The target is a DUF2958 domain-containing protein from Cupriavidus basilensis.

Target sequence: MENKLHTQLLQKMAGYPLGSQAEANDPVVVAKLLDVAGSATWWLTEYDPEDRIGFCYVTGLAYDEWGTVSIDELFEMWMTFATDPRRNVWRVQTTKPGIGTPRIELDRSFEPKLFSEVKAMVAKYALRASNAV

Starting minibinder sequence: MKLSKKEIEKKLKELKELLKEIVLSMLEKVILLENGGDEDKIIEVKERKEKLKAKFNKLYEKLEETNPDIDEFMAKLFDEVNAWVAEVWKKLN

Modelled complex:
Amino acid sequence: MENKLHTQLLQKMAGYPLGSQAEANDPVVVAKLLDVAGSATWWLTEYDPEDRIGFCYVTGLAYDEWGTVSIDELFEMWMTFATDPRRNVWRVQTTKPGIGTPRIELDRSFEPKLFSEVKAMVAKYALRASNAV
Amino acid sequence: MKLSKKEIEKKLKELKELLKEIVLSMLEKVILLENGGDEDKIIEVKERKEKLKAKFNKLYEKLEETNPDIDEFMAKLFDEVNAWVAEVWKKLN
């Protein structure tokens, strides 16, 4: 099974290998990956197509942080919908490739923008969610 | 109070449609909004998803209170939705 995320990033992140933005004070975020069923978002600035490693800012988890991510590991996260036996409601069940649909996807509508712009958007979203209470 | 067969069928149809709407809101992130990474639209999709989840859970609880043996119906409902999701996904890719 071909890794769709790798194929997409190979095209979109050409010109942005690991280290390519190391000197930038405000790097360009080139691609956005998201958890369809959860809150995590990977804001990629660099990509190594050989090892399939992305350098990214990660939001939507316990805290926001820079790091690396394996695109092969993200591609292996799939999902189905199931009853939650402990709550008598529904839940998303994480599965393996070939069972259900992929959980991690590239946002095709995302246009590259500066990291400072991304941080402003993330802060605006967090404020709006807080005020919805 | 026990629901009639007709009322049960109506509630199950409502649950199925709510779950399909929840799934469509999740797939909207995947389909990619045209132009510009409009974060306000993404926030609206997330808020809509949470409202739909709340409606689903509320309706499910009411149905379970009056029909404690609905597990088989719910299992069939999820099987149908997962098959439908797989077909939608194939069309997008």

All structures and binding effects here are computed predictions, with no experimental measurements behind them.

The first mutant, M26Q+L92W, comes out behind the starting design in the prediction. Binder M26, in helix 1, rests against target V36, A37 and F81, while binder L92, in helix 3, only grazes target R108. The mutant cannot be placed reliably on the target. A polar glutamine may suit that hydrophobic patch poorly, though the tryptophan could also contribute. The starting design remains the incumbent, the best design so far and the basis for the next mutant.

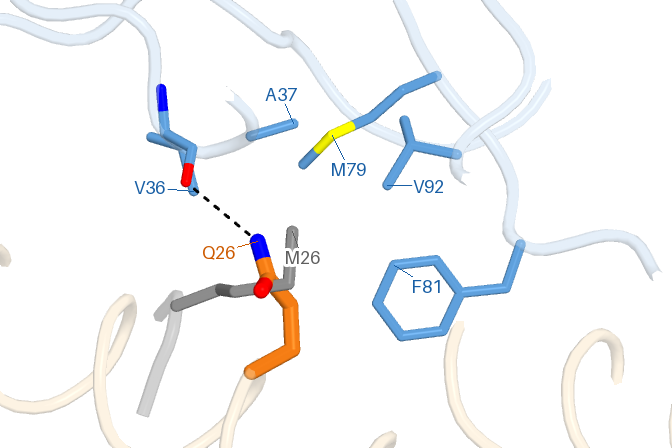
M26Q is shown with the old side chain in gray, the new one in orange, and target V36, A37, M79, F81 and V92 in blue. Dashes in these pictures mark polar contacts in a single prediction; some don't hold up in repeat predictions, and the text doesn't count them.

With I22Y+F56I, predicted affinity decreases. Binder I22 in helix 1 and F56 in helix 2 both lean on target W90. The mutant's binding geometry is uncertain, but enlarging one side chain and shrinking the other may spoil their joint fit around the indole ring.

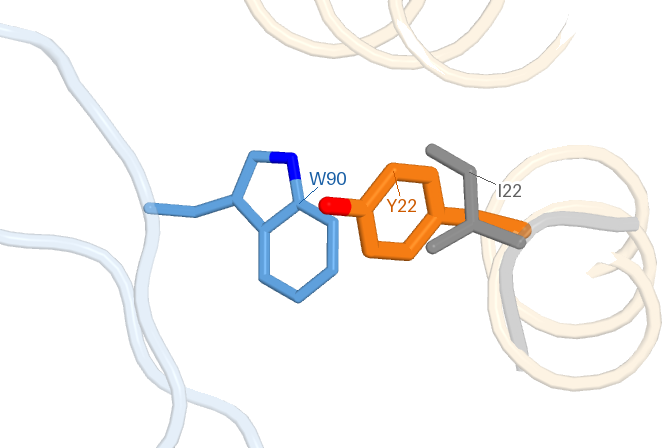
Binder I22Y is shown with target W90.

E34L+M74F is predicted to impair binding. Binder E34 in helix 1 just brushes target S109, as binder M74 in helix 3 does target T83. No dependable arrangement emerges for the mutant, and these marginal contacts do not explain the loss.

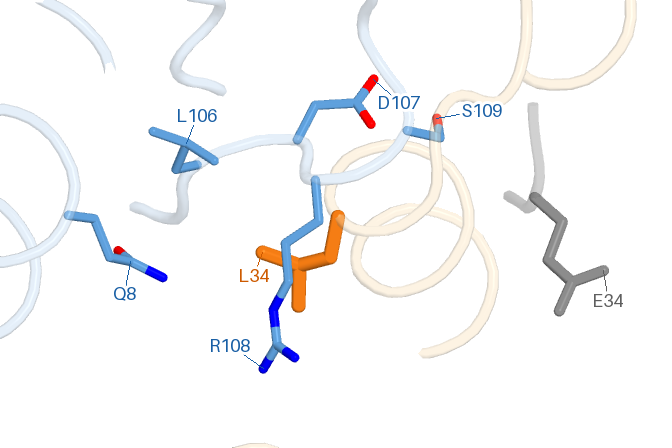
E34L is laid onto the earlier design's pose, near target D107, R108 and S109.

Predicted binding is weaker with E64D+F78Y. Binder E64 in helix 2 hydrogen-bonds to target N88, and binder F78 in helix 3 nestles among target F81, A82, T83 and W90. The new contacts are unresolved. Aspartate may be too short for the hydrogen bond, or the tyrosine hydroxyl may crowd a largely nonpolar site.

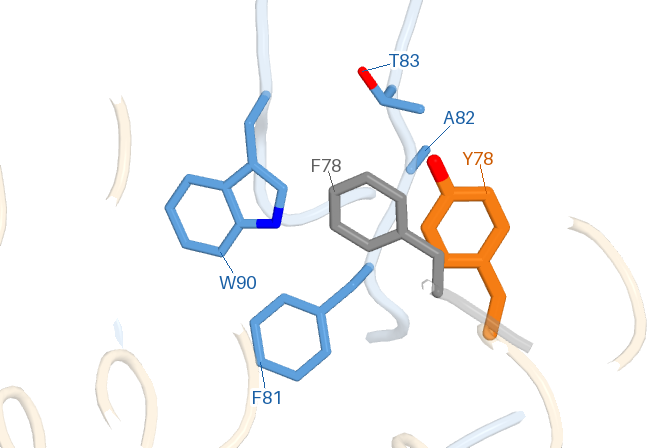
F78Y appears with target F81, A82, T83 and W90.

V23M+E47K+F78D+N82Y comes out behind in the prediction. In the incumbent, binder V23, F78 and N82 all touch target F81, with the asparagine also hydrogen-bonding to its backbone, and binder E47 forms a salt bridge with target R128. The mutant has no trustworthy placement. Burying an aspartate, facing arginine with lysine and crowding target F81 are all plausible costs, but they cannot be separated.

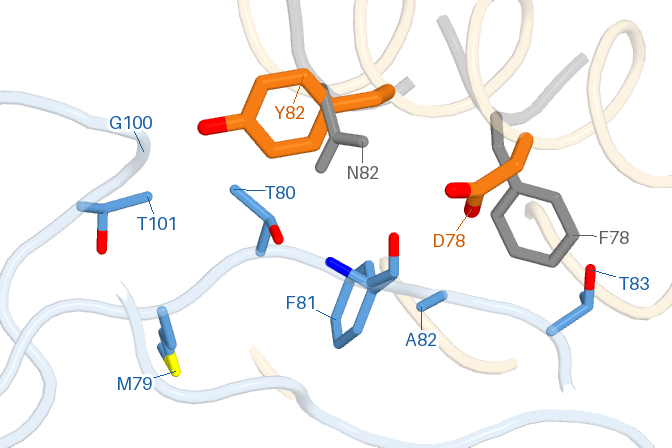
F78D and N82Y are shown with target M79 through T83, G100 and T101.

With F78L+W89H, predicted affinity increases greatly, and this mutant becomes the incumbent. Both positions lie in helix 3. Binder L78 keeps the phenylalanine's contacts with target F81, A82, T83 and W90. Binder H89 still lies against target T101 and P102, but hydrogen-bonds to target E105, which the tryptophan simply touched. Elsewhere, binder F56 gains target V89 and binder V81 gains target F81, while some other helix 2 contacts lapse. The smaller side chains may let the helix settle better, though neither can take sole credit.

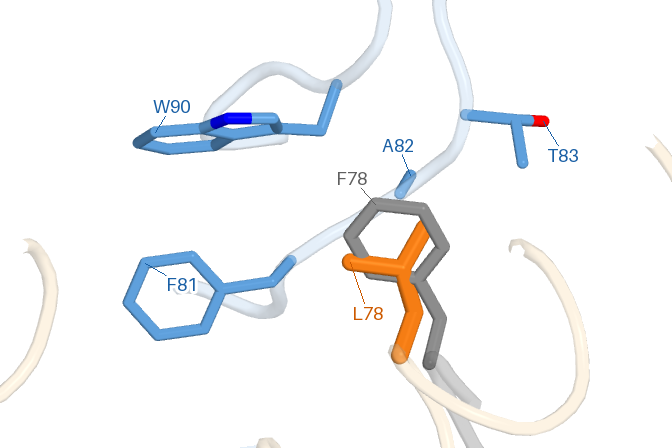
F78L is shown among target F81, A82, T83 and W90.

The modelled interface improves with E34R+K46R+A86M+H89Y, and all four replacements are carried forward. Binder E34 pairs with target R108 in the incumbent; R34 instead forms a salt bridge with target E105, while still touching target R108 and making a backbone hydrogen bond to it. Binder Y89 stays on target T101 and P102, trading the hydrogen bond to target E105 for one to the proline's backbone. Binder R46 newly skims target L34 and S39, and binder M86 skims target G100 and T101. The rearranged polar contacts are a possible source of the gain.

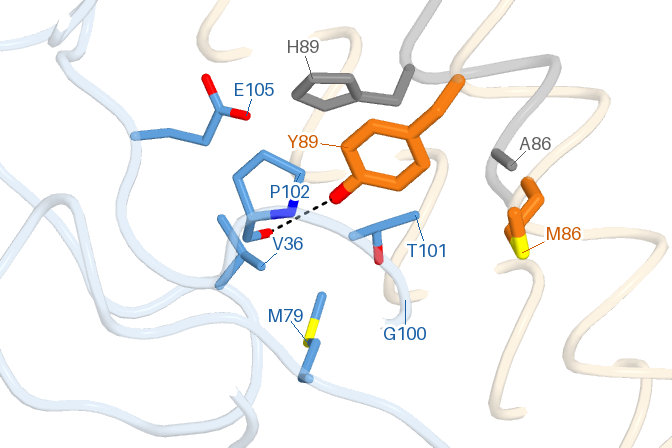
H89Y and A86M appear with target G100, T101, P102 and E105.

I43Y+L78W is predicted to impair binding severely. Binder I43 in helix 2 lies against target Y125 and R128, and binder L78 fills the site by target F81 and W90. The mutant's position is uncertain. A size limit at binder position 78 would fit the results with phenylalanine, tyrosine and tryptophan, while aspartate would pose a different problem, its charge. No replacement there is tested alone.

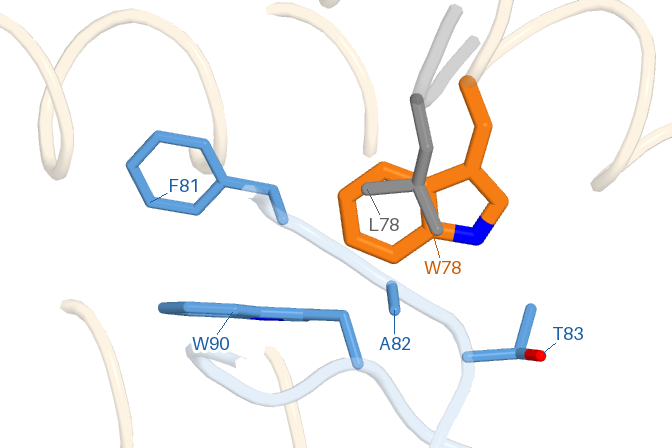
L78W is laid onto the earlier design's pose, with target F81, A82, T83 and W90.

For I43D+E47Y, predicted binding is much weaker. Binder I43 offers a nonpolar surface to target Y125 and R128, and binder E47, a turn away, balances the arginine's charge. No reliable complex emerges, perhaps because both kinds of complementarity are disturbed together.

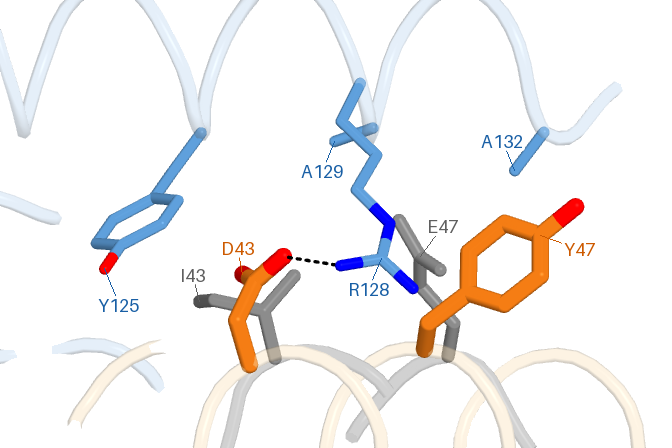
I43D and E47Y are shown with target Y125, R128, A129 and A132.

V30M+M74L comes out far behind in the prediction. In helix 1, binder V30 touches target V36 and E105, whereas M30 keeps only the valine. Binder position 74 moves from target W90 to T83 and P85. The whole binder shifts, separating its M26 from target V36 and M79, and its K29 from target L34. The longer methionine may be pushing helix 1 out of place.

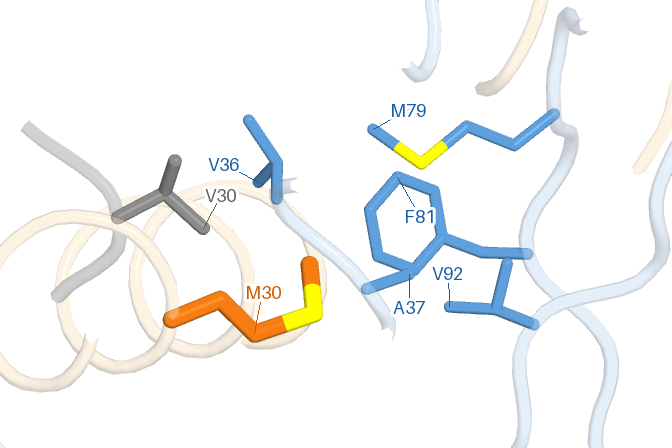
V30M is shown with the old binder laid onto the new pose, near target V36, A37, M79 and F81.

Predicted affinity decreases sharply with E39R+K49M, both in helix 2. Binder E39 forms a salt bridge with target K32 and touches target M121 and Y125, although the acidic target D107 is close. Binder K49 only brushes the target's V36 to G38 loop. The mutant cannot be positioned with confidence; repulsion between the new arginine and target K32 is a reasonable suspect.

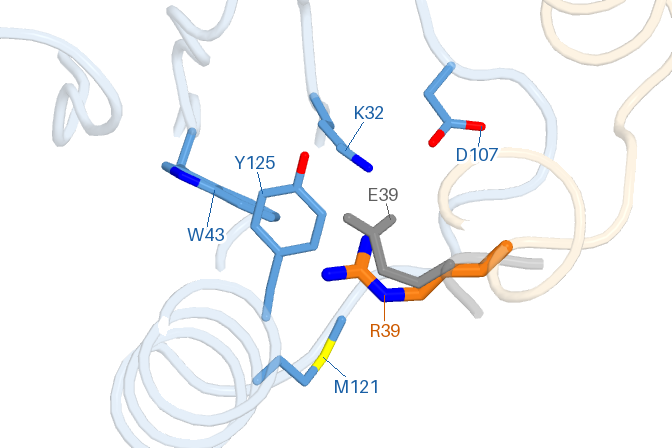
E39R appears with target K32, W43, D107, M121 and Y125.

D71N+V85M is predicted to improve binding and becomes the incumbent. In helix 3, binder V85 hardly reaches target F81 and T101, but the longer M85 settles against both. Binder position 71 makes no lasting target contact before or after, so methionine is the likelier contributor, though it is not isolated. Among other adjustments, binder I22 gains target F81 and binder K53 regains target W90, while binder M26 exchanges target V36 for A37.

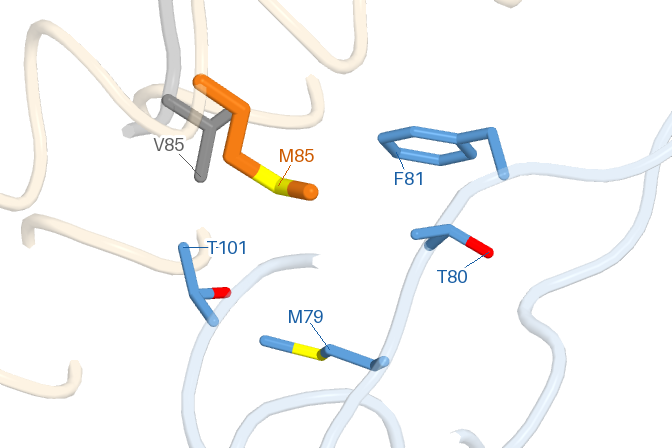
V85M is shown with target M79, T80, F81 and T101.

The modelled interface deteriorates greatly with R46E+Y89L. Binder R46 in helix 2 rests on target S39, whereas E46 merely grazes target V36. Binder L89 touches target G100 and T101 but lacks the tyrosine's contact with target P102. Aromatic rings often stack well on proline, and tryptophan, histidine and tyrosine all keep this contact, so losing the ring may matter.

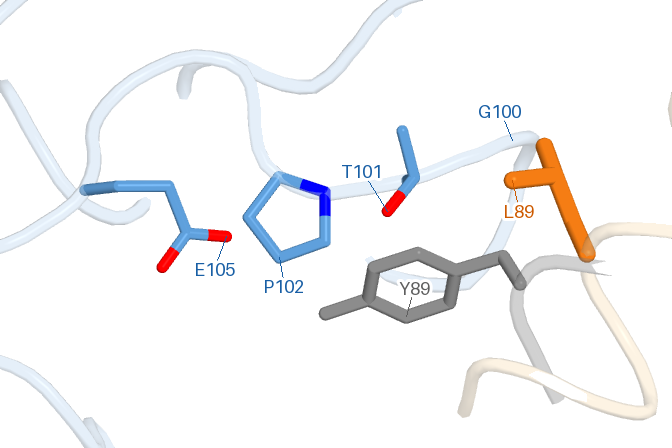
Y89L appears with target G100, T101, P102 and E105.

M26I+I43M comes out ahead in the prediction, and both replacements are kept. Binder I26 retains target A37 and F81 and swaps target M79 for V36. Unlike the earlier glutamine, it keeps this position hydrophobic. Binder M43 retains target Y125 and R128 and extends to target A129, while binder D40 gains a salt bridge with target R128. A better nonpolar fit at either site could account for the result.

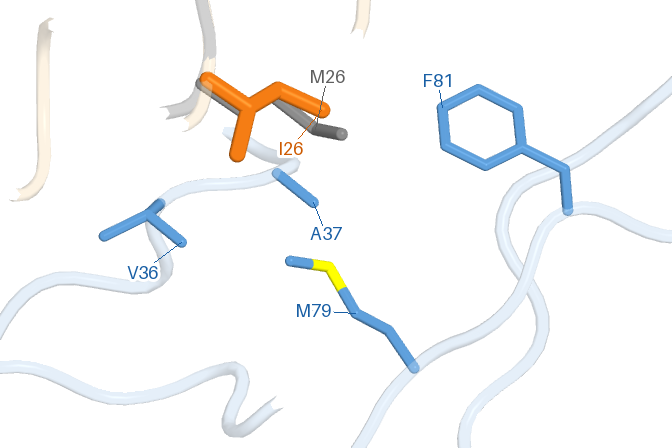
M26I is shown with target V36, A37, M79 and F81.

With L33Y+E39L+K53P+Y60R, predicted binding is far weaker. Binder L33 in helix 1 touches target L34, E105 and D107; Y33 loses the glutamate, and its backbone hydrogen bond moves from target R108 to S109. Binder L39 gives up the salt bridge with target K32 and the contact with target M121. Binder P53 still meets target W90, though proline may distort helix 2. Binder position 60 exchanges contact with target V89 for a hydrogen bond to target N88. Any of these could contribute.

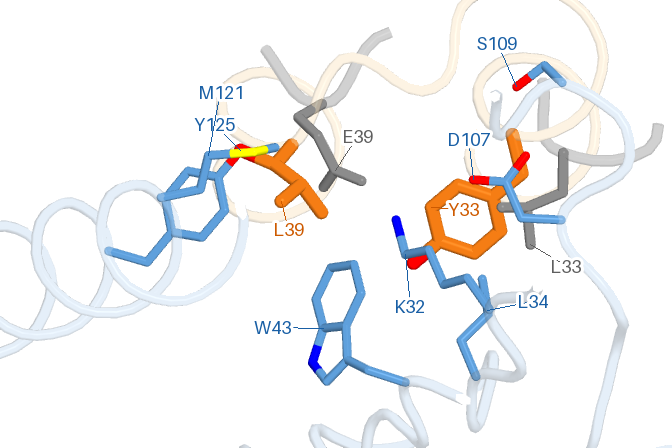
L33Y and E39L appear with target K32, L34, D107, S109, M121 and Y125.

V30I+L33Y+E39Q+E44Q brings a large decrease in predicted affinity. Binder positions 30 and 33 both lose target E105, although Y33 adds target V36. Binder Q39 keeps target Y125 but loses target K32 and M121, and binder Q44 drops a faint contact with target R128. Arginine, leucine and even the similarly sized glutamine at binder position 39 all accompany large losses, suggesting that its negative charge matters, though other replacements are always present.

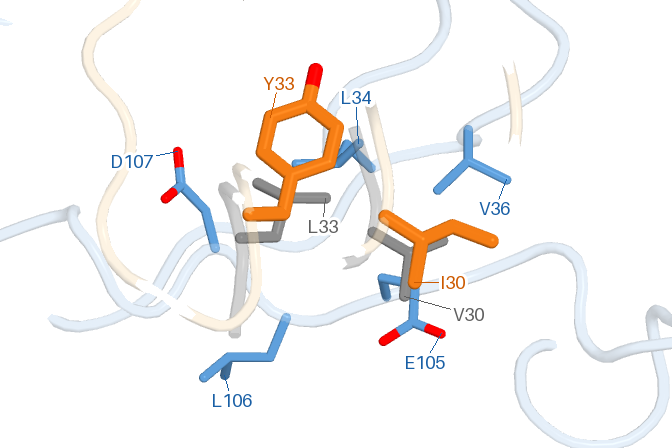
L33Y and V30I are shown with target L34, V36, E105, L106 and D107.

I31V+E50K leaves predicted binding about the same, so the incumbent stays. Neither binder position, 31 in helix 1 or 50 in helix 2, engages the target steadily before or after, which may explain why even a charge reversal is tolerated. Binder I26 loses target A37 without evident cost.

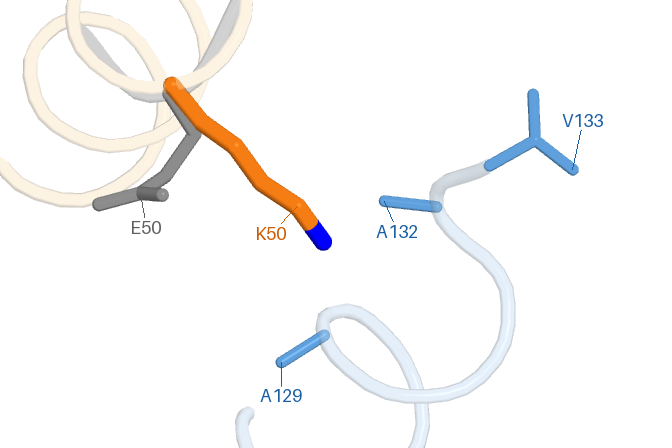
E50K appears with target A129, A132 and V133.

L33N+R34E is predicted to impair binding greatly. Binder N33 loses the leucine's contacts with target L34, E105 and D107, along with the backbone hydrogen bond to target R108. Binder E34 lacks the arginine's salt bridge with target E105 and only skims target S109. Earlier incumbents accommodate glutamate here, so the missing leucine may be the larger problem.

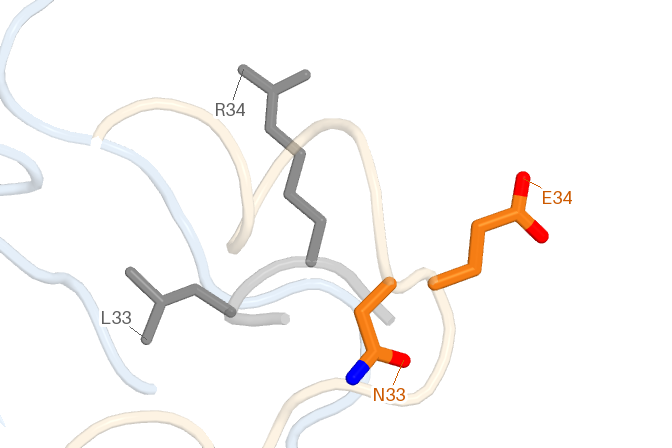
L33N and R34E are shown with the old binder laid onto the new pose, with no target residue close enough to be drawn.

The best design overall is the incumbent produced by M26I+I43M. It carries M26I+E34R+I43M+K46R+D71N+F78L+V85M+A86M+W89Y relative to the start, and its predicted binding is far stronger.

Final sequence: MKLSKKEIEKKLKELKELLKEIVLSILEKVILLRNGGDEDKIMEVRERKEKLKAKFNKLYEKLEETNPDINEFMAKLLDEVNAWMMEVYKKLN

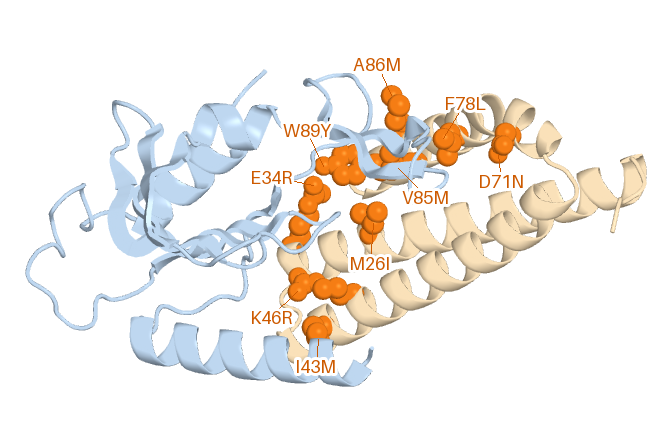
The whole final complex shows the target in pale blue and the binder in pale orange, with side chains that differ from the start as orange spheres.

The predictions favor a binder that covers target F81, W90 and the V36 loop with well-fitted nonpolar side chains. Binder L19, I22, V23, I26, V30, F56 and L78 supply that surface, M85 reaches between target F81 and T101, and binder N82 hydrogen-bonds to the backbone of target F81. They also favor leucine at binder position 33 against target L34, methionine at 43 along target Y125 to A129, and an aromatic ring at 89 against target P102. Around these contacts, the preferred charges are complementary: binder E39 for target K32, binder D40 and E47 for target R128, and binder R34 for target E105.

Because every mutant combines replacements, the lessons for single positions remain inferences. On the binder, the predictions argue against polar side chains at 26 and 33, tyrosine at 33, aspartate or bulky aromatics at 43 and 78, enlarging V30, removing the acids at 39 and 47, and giving up the ring at 89.